A tryptophan on one of the target's helices, with a phenylalanine and several leucines nearby, marks a largely hydrophobic site bordered by acidic side chains. The target is a carboxymuconolactone decarboxylase-like domain-containing protein from Gammaproteobacteria, and the binder is a 121-residue nanobody. Every structure here is computed rather than measured, as is every gain, loss or lack of change.

Target sequence: MSKGAMPEKFIDYTLEHLFGDVWQGDELSLEQRSLITCTILVALNREAEQRIHFPGARNLGVKRDQLEAMITHAAHYAGWPVAASAFRVLAEVWPVEE

Starting nanobody: QVQLQESGGGLVQPGGSLRLSCAASGRIFNLDFMSWFRQAPGKEREFVATANVAFNIIFYADSVQGRFTVSRDNAKNTVYLQMNSLKPEDTAVYYCAIIRLRRRRGRRTYWGQGTQVTVSS

A model of the two together, with the target as the first chain:
Amino acid sequence: MSKGAMPEKFIDYTLEHLFGDVWQGDELSLEQRSLITCTILVALNREAEQRIHFPGARNLGVKRDQLEAMITHAAHYAGWPVAASAFRVLAEVWPVEE
Amino acid sequence: QVQLQESGGGLVQPGGSLRLSCAASGRIFNLDFMSWFRQAPGKEREFVATANVAFNIIFYADSVQGRFTVSRDNAKNTVYLQMNSLKPEDTAVYYCAIIRLRRRRGRRTYWGQGTQVTVSS
């Protein structure tokens, strides 16, 4: 049986705590917070969430070569296979155009 | 200062479809949510769906999951609500909202005027 993706209480927590508090701090820029989020998602091999957050990073002003550098950096700390997977997702959601 | 204009409401038979639009004017922030709420006669306004501006992270109320779809046009600052498989209990005034979240001061919500959706035979 298929139900909604998340309970309403979890949605409320996401809005009020994550977006309403954590993301609102000026200790880090939105771009820096987005890069941190993307790095965690790469390291944990969370491809579905990368498809959300790689375009989100672009929307916040992160450059494609910054995401590439982040993935390469992650390969050396979190493993080559998760980085390879992340490069495939990046190519899917942010193709290089000639 | 944000202003919201809904459109697309109307009368539709059960099982039918309707597409609502909400155009926002004014400044929209990356961390804002563009949202849909509804209010049936004699009931409190209830959450329907929301989408974060920067990430397009979308949440739905359980009652509409699988039947309603939110999408956005960033170039036009417009959010859409595609309503399929409509039921009489979906009859309500549908409101567009911008939810702006702020640390410590809570959230600020900007409301549209609403558009009537009626589902009946």
């Amino acid at each position: 049986m298929s139900k909604g993706a998340m309970p309403e209480k979890f949605i409320d927590y996401t809005l009020e705590h994550l977006f309403g508090d954590v993301w609102q701090g000026d200790e880090l820029s939105l771009e820096q917070r987005s890069l941190i989020t993307c790095t965690i998602l790469v390291a944990l091999n969370r491809e579905a969430e990368q498809r959300i957050h790689f375009p989100g990073a672009r929307n916040l002003g992160v450059k494609r070569d910054q995401l590439e550098a982040m993935i390469t950096h992650a390969a050396h700390y979190a493993g080559w296979p998760v980085a390879a997977s992340a490069f495939r997702v990046l190519a899917e959601v942010w193709p290089v155009e000639e | 200062q944000v202003q919201l204009q809904e459109s697309g409401g109307g009368l539709v038979q059960p099982g039918g479809s309707l597409r609502l639009s909400c155009a926002a004017s004014g400044r929209i922030f990356n961390l804002d949510f563009m949202s849909w709420f509804r209010q049936a006669p004699g009931k409190e306004r209830e959450f329907v769906a929301t989408a974060n501006v920067a990430f397009n992270i979308i949440f739905y109320a359980d009652s509409v999951q699988g039947r309603f779809t939110v999408s956005r046009d960033n170039a036009k600052n417009t959010v859409y609500l595609q309503m399929n498989s409509l039921k009489p209990e979906d009859t309500a005034v549908y409101y567009c909202a911008i939810i702006r979240l702020r640390r410590r001061r809570g959230r600020r919500t900007y409301w549209g005027q609403g558009t009537q959706v009626t589902v009946s035979s």

Numbering runs sequentially along each chain, with no antibody scheme. In the starting model, the binder's CDR1 and CDR2 cover the hydrophobic surface around target Leu15, Phe19, Trp23 and Leu60, while CDR3 reaches the acidic edge at target Asp21 and Glu27. Each variant mutates the template, meaning the best nanobody so far.

Phe55Trp, in CDR2, leaves predicted binding about the same. The phenylalanine rests against target Phe19, Trp23, His53, Gly56 and Leu60. The larger indole keeps these neighbours, reaches target Ile52 and hydrogen-bonds to His53, but binder Phe59 loses touch with target Leu15. The gains and the loss may cancel, and the template keeps Phe55.

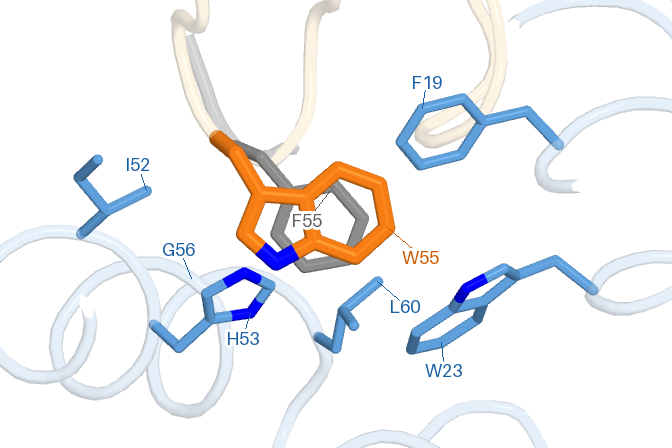
Phe55Trp among target Phe19, Trp23, Ile52, His53 and Leu60, with the old side chain gray, the new one orange and target residues blue. Only one of the repeated predictions is pictured each time, with dashes for its possible hydrogen bonds; a bond that most other predictions lack is treated as absent in the text.

With Leu31Ile + Phe59Ser + Arg103Lys, predicted affinity falls sharply. In the template, Leu31 of CDR1 lies against target Trp23 and Leu30, and Phe59 of CDR2 covers target Met6, Ile11, Thr14 and Leu15. Arg103 of CDR3 forms salt bridges with target Asp21 and Glu27. The variant has no reliable bound model, so the cause is uncertain, though a small polar serine seems a poor cover for Phe59's patch.

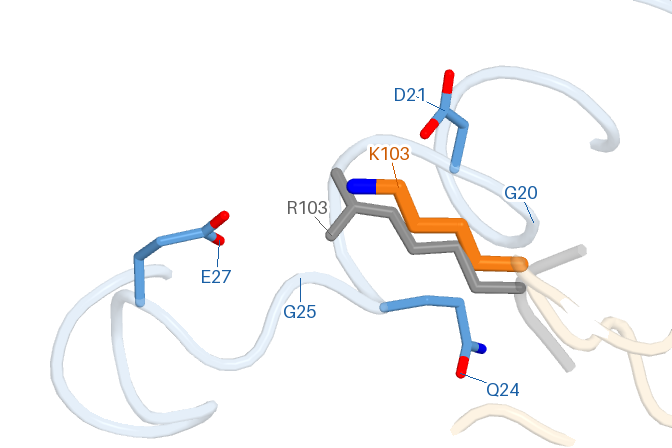
Arg103Lys beside target Gly20, Asp21, Gln24 and Glu27.

Phe33Pro + Phe59Tyr + Arg103Pro also makes predicted binding much weaker. Phe33 of CDR1 normally contacts target Leu15 and Phe19, and the backbone of Arg103 hydrogen-bonds to that of target Gly20. Proline restricts the backbone and lacks an amide hydrogen, so it could disturb either loop, while tyrosine brings a hydroxyl to a mostly nonpolar patch. Without a trustworthy pose, these remain possibilities.

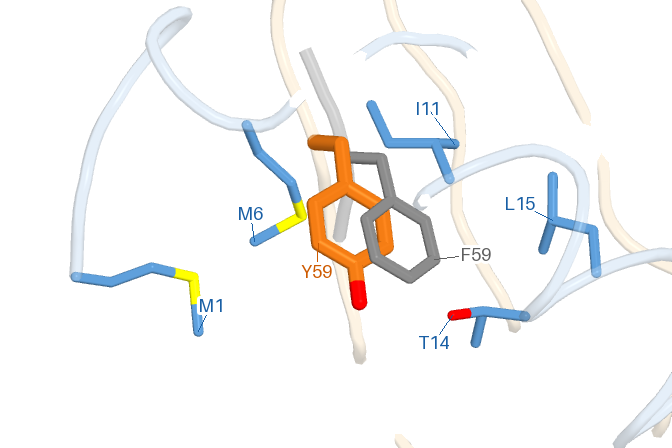
Phe59Tyr with target Met6, Ile11, Thr14 and Leu15.

Arg103Lys alone has little effect on predicted affinity, and the template stands. Lysine retains contact with target Gln24 but gives up the salt bridges and the hydrogen bonds to target Gly20 and Asp21. Those interactions appear to be worth little, perhaps because water competes for them. The earlier loss involving Lys103 therefore points toward Leu31Ile, Phe59Ser or the combination.

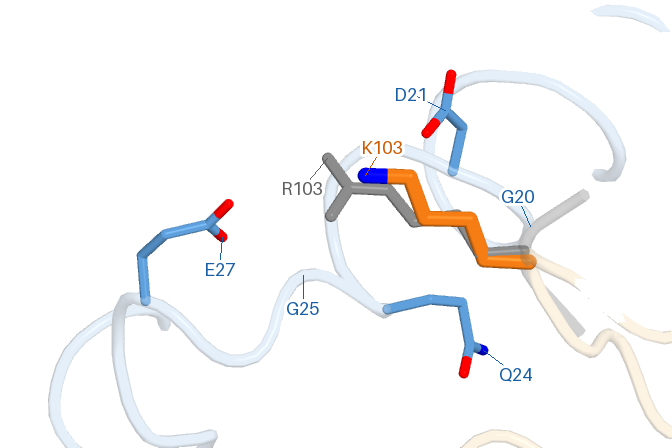
Arg103Lys near target Asp21, Gln24 and Glu27.

Predicted binding is far weaker for Phe55Tyr + Phe59Leu + Arg102Gln. Both phenylalanines have broad hydrophobic contacts in the template, whereas Arg102 of CDR3 only grazes target Gly20. Burying a hydroxyl at 55 or losing the ring at 59 could be costly, but the variant cannot be placed with confidence and no mutation can be singled out.

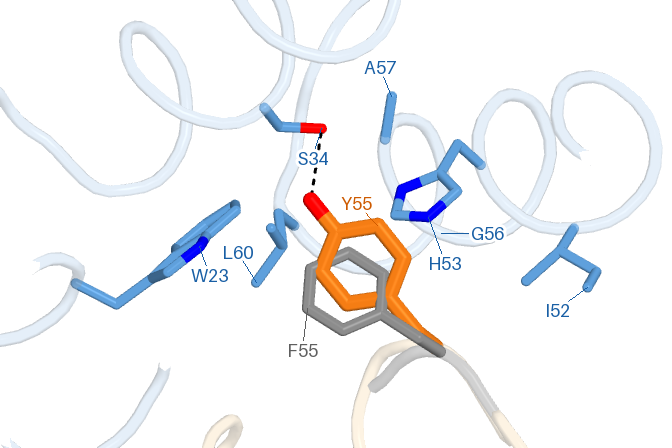
Phe55Tyr amid target Trp23, Ile52, His53 and Leu60.

Asn30Phe + Phe59Met + Arg103Thr brings a large fall in predicted affinity. Asn30 of CDR1 sits against target Leu60, where a phenyl ring might suit the chemistry yet lack room. Methionine keeps position 59 hydrophobic but trades a flat ring for a flexible chain. No dependable complex emerges to test either idea.

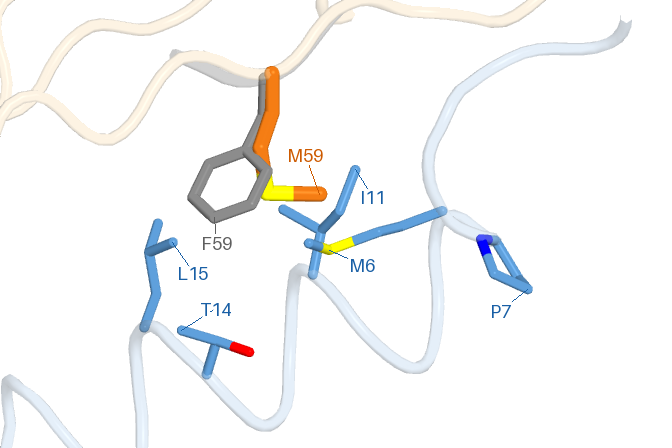
Phe59Met, laid onto the template's pose, with target Met6, Ile11, Thr14 and Leu15.

After Arg105Gly, predicted binding is essentially unchanged. Neither residue at this CDR3 position makes lasting contact with the target, which fits a dispensable side chain. The mutation is not carried forward.

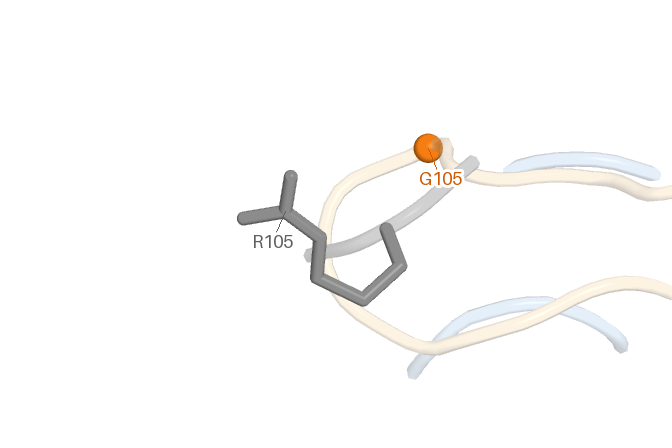
Arg105Gly, with the old binder laid onto the new pose and no target residue close enough to draw.

For Ile28Thr + Arg102Gly + Arg103Ser, predicted affinity falls. Position 28 in CDR1 has no steady contact before or after, and Gly102 only brushes target Gly20 and Gln24. Ser103 touches target Gln24 but lacks arginine's salt bridges and hydrogen bonds. Glycine may loosen the loop just as its neighbour loses these attachments.

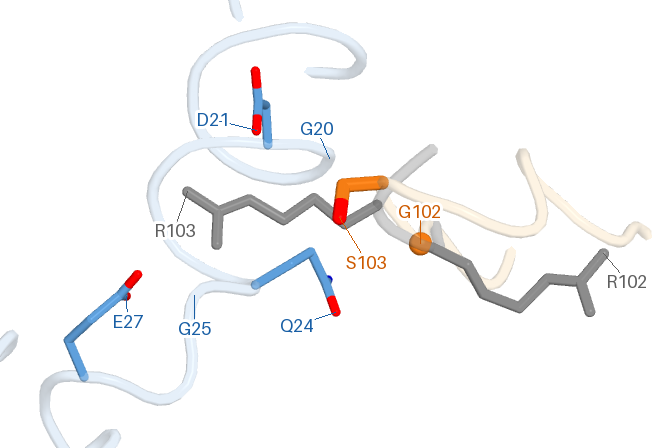
Arg102Gly + Arg103Ser beside target Gly20, Asp21, Gln24 and Glu27.

By itself, Arg103Ser leaves predicted affinity level and is not adopted. The salt bridges disappear, while the backbone hydrogen bond to target Gly20 survives. Since serine is tolerated here, the preceding loss probably involves Ile28Thr or Arg102Gly, possibly acting together with it.

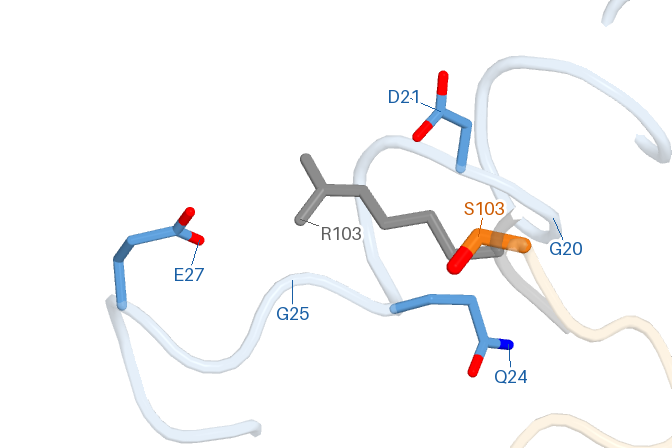
Arg103Ser with target Gly20, Asp21 and Glu27.

Asn52Tyr greatly weakens predicted binding. This CDR2 asparagine makes only glancing contact with target Phe19, yet replacing it leaves no convincing bound arrangement. A bulky ring may crowd the interface or distort the loop, so a light contact need not mean spare room.

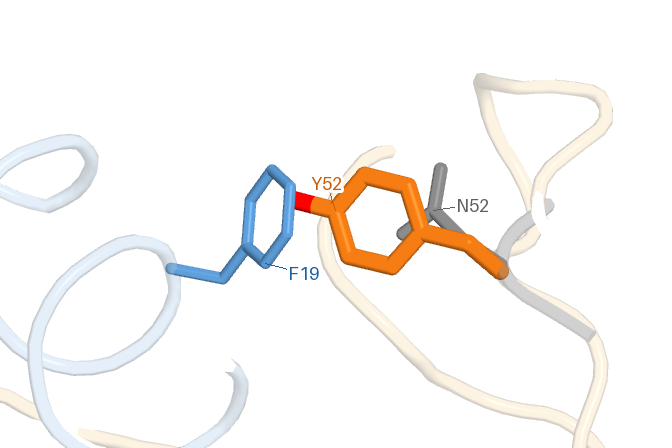
Asn52Tyr next to target Phe19.

Predicted affinity drops steeply with Asn30Met + Phe59Arg + Arg103Asp. Judging from the template, arginine would put a charge on the nonpolar patch around target Ile11, and aspartate would face the like charges of target Asp21 and Glu27. Methionine also changes the contact with target Leu60. The variant's own pose is too uncertain to show which matters.

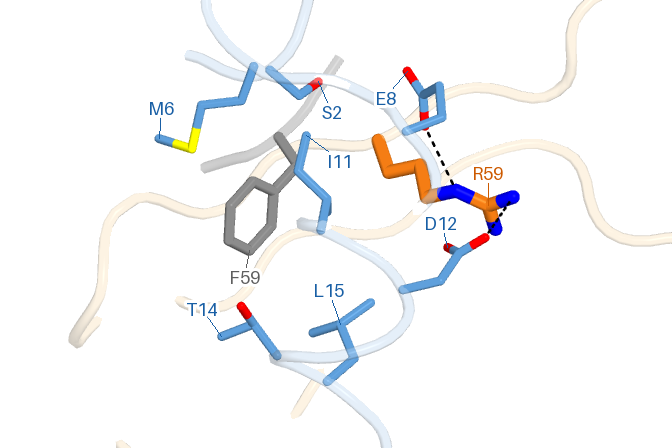
Phe59Arg among target Met6, Ile11, Thr14 and Leu15.

With Phe33Trp + Arg103Lys + Arg107Gly, predicted binding is stronger. Trp33 meets the same target residues as phenylalanine, Leu15 and Phe19, with a broader ring. Lys103 keeps the backbone bond to target Gly20 and touches Asp21, whose salt bridge now comes from binder Arg104. Position 107 in CDR3 makes no steady contact either way, and binder Leu101 loses contact with target Phe19 and Gly20. Because Arg103Lys alone is neutral, better packing by tryptophan is a plausible explanation, but no variant isolates it. All three mutations enter the template.

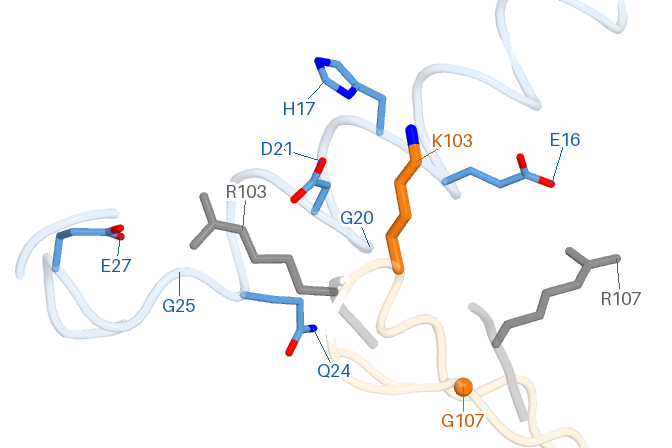
Arg103Lys + Arg107Gly with target Glu16, Gly20, Asp21 and Glu27.

Leu101Tyr, in CDR3, raises predicted affinity over this new template. Leucine contacts target Leu15 and makes a backbone hydrogen bond to target Gln24. Tyrosine loses that bond but keeps Leu15 and extends to target Glu16. A ring with a polar tip may suit this boundary between nonpolar and charged surface, and Tyr101 joins the template.

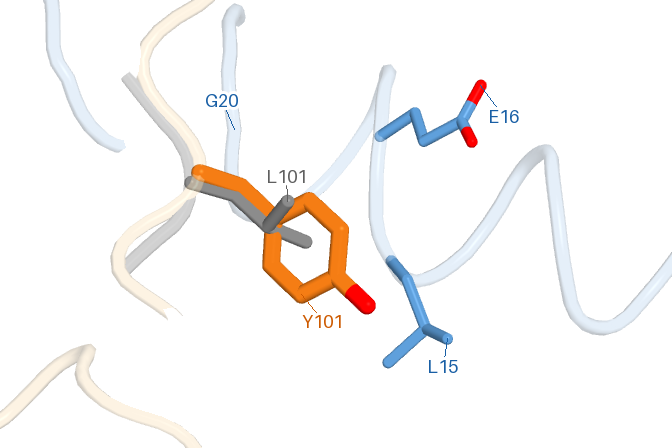
Leu101Tyr beside target Leu15, Glu16 and Gly20.

Trp33Tyr + Thr50Leu + Arg102Ser gives much weaker predicted binding. Tyr33 still meets target Leu15 and Phe19, and Leu50 in CDR2 presses on Leu15, which threonine only skims. Ser102 retains a faint contact with target Gln24. Elsewhere, binder Tyr101 gains target Gly20, but Phe59 loses target Thr14 and Lys103 loses its backbone bond to Gly20. Added bulk at 50 may unseat these neighbours, although the other mutations could contribute.

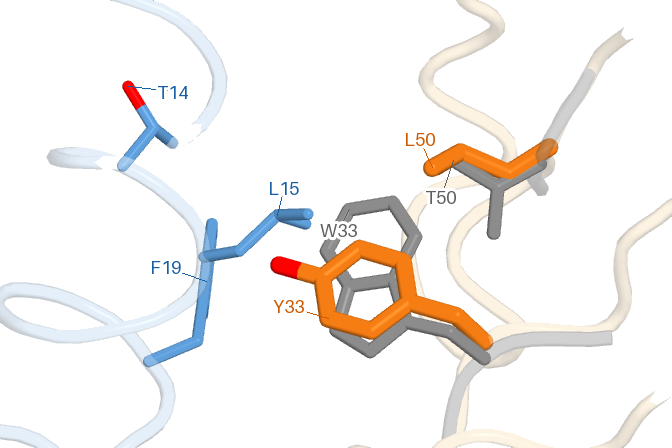
Trp33Tyr + Thr50Leu with target Thr14, Leu15 and Phe19.

Under Trp33Phe + Tyr101Leu + Arg102Gly, predicted affinity falls a long way. Phe33 keeps target Leu15 and Phe19, Leu101 exchanges target Glu16 for Gly20 and the bond to Gln24, and position 102 remains marginal. These modest changes do not explain the size of the loss. Its direction agrees with undoing Leu101Tyr, and the smaller ring at 33 or a looser loop may add to it.

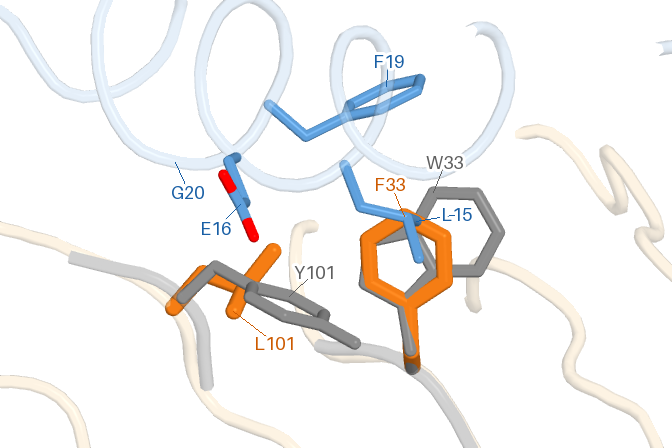
Trp33Phe + Tyr101Leu near target Leu15, Glu16, Phe19 and Gly20.

Thr50Phe makes predicted binding far weaker. The ring gains a firm contact with target Leu15, but the nanobody shifts. Binder Phe55 loses target His53 and Gly56, and binder Ile57 loses target Ile52. New hydrogen bonds from binder Val53 and Asn56 to target Asn59 and Ile52, and a contact between binder Leu31 and target Gln24, apparently fail to compensate. The large side chain seems to lever CDR2 out of place, and Thr50 stays.

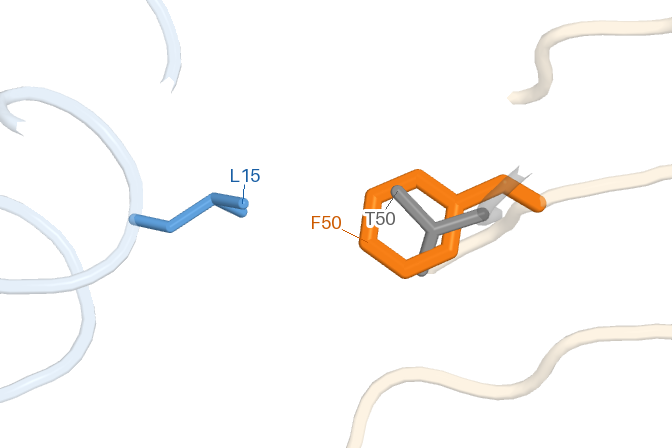
Thr50Phe against target Leu15.

The best design overall is the starting nanobody with Phe33Trp + Leu101Tyr + Arg103Lys + Arg107Gly. Its predicted binding is far stronger than at the start, and its interface is modelled with moderate confidence.

Final nanobody: QVQLQESGGGLVQPGGSLRLSCAASGRIFNLDWMSWFRQAPGKEREFVATANVAFNIIFYADSVQGRFTVSRDNAKNTVYLQMNSLKPEDTAVYYCAIIRYRKRRGGRTYWGQGTQVTVSS

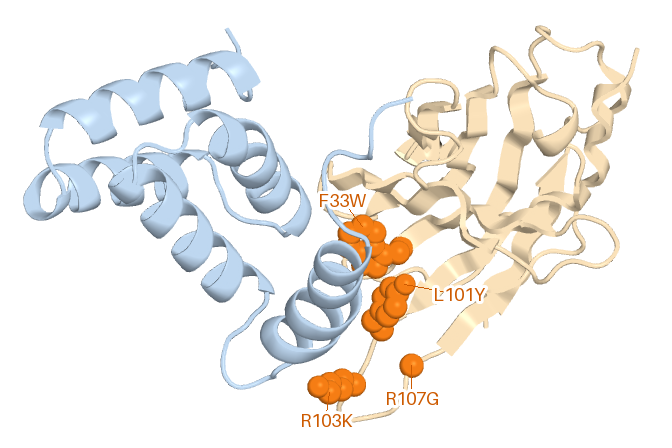
The final complex, with the target pale blue, the binder pale orange and the side chains that differ from the start as orange spheres.

The predictions favor aromatic coverage of this target's hydrophobic surface. Binder position 55 takes phenylalanine or tryptophan against target Phe19, Trp23 and Leu60, with binder Leu31 and Ile57 adding nonpolar contacts. Tyrosine is preferred to leucine at 101, beside target Leu15 and Glu16. Tryptophan at 33, over target Leu15 and Phe19, is supported as part of a combination. Phe59 is worth keeping on the patch around target Ile11, since every variant replacing it loses a reliable pose, though each also carries other mutations.

At the acidic edge, the predictions are more permissive: binder position 103 accepts arginine, lysine or serine, and Arg104 can supply the salt bridge to target Asp21. Binder Arg102 deserves caution despite its faint contacts, because every combination changing it lowers predicted affinity. The models also favor keeping the small Thr50 and Asn52, where the aromatic replacements tried are each enough to weaken predicted binding severely.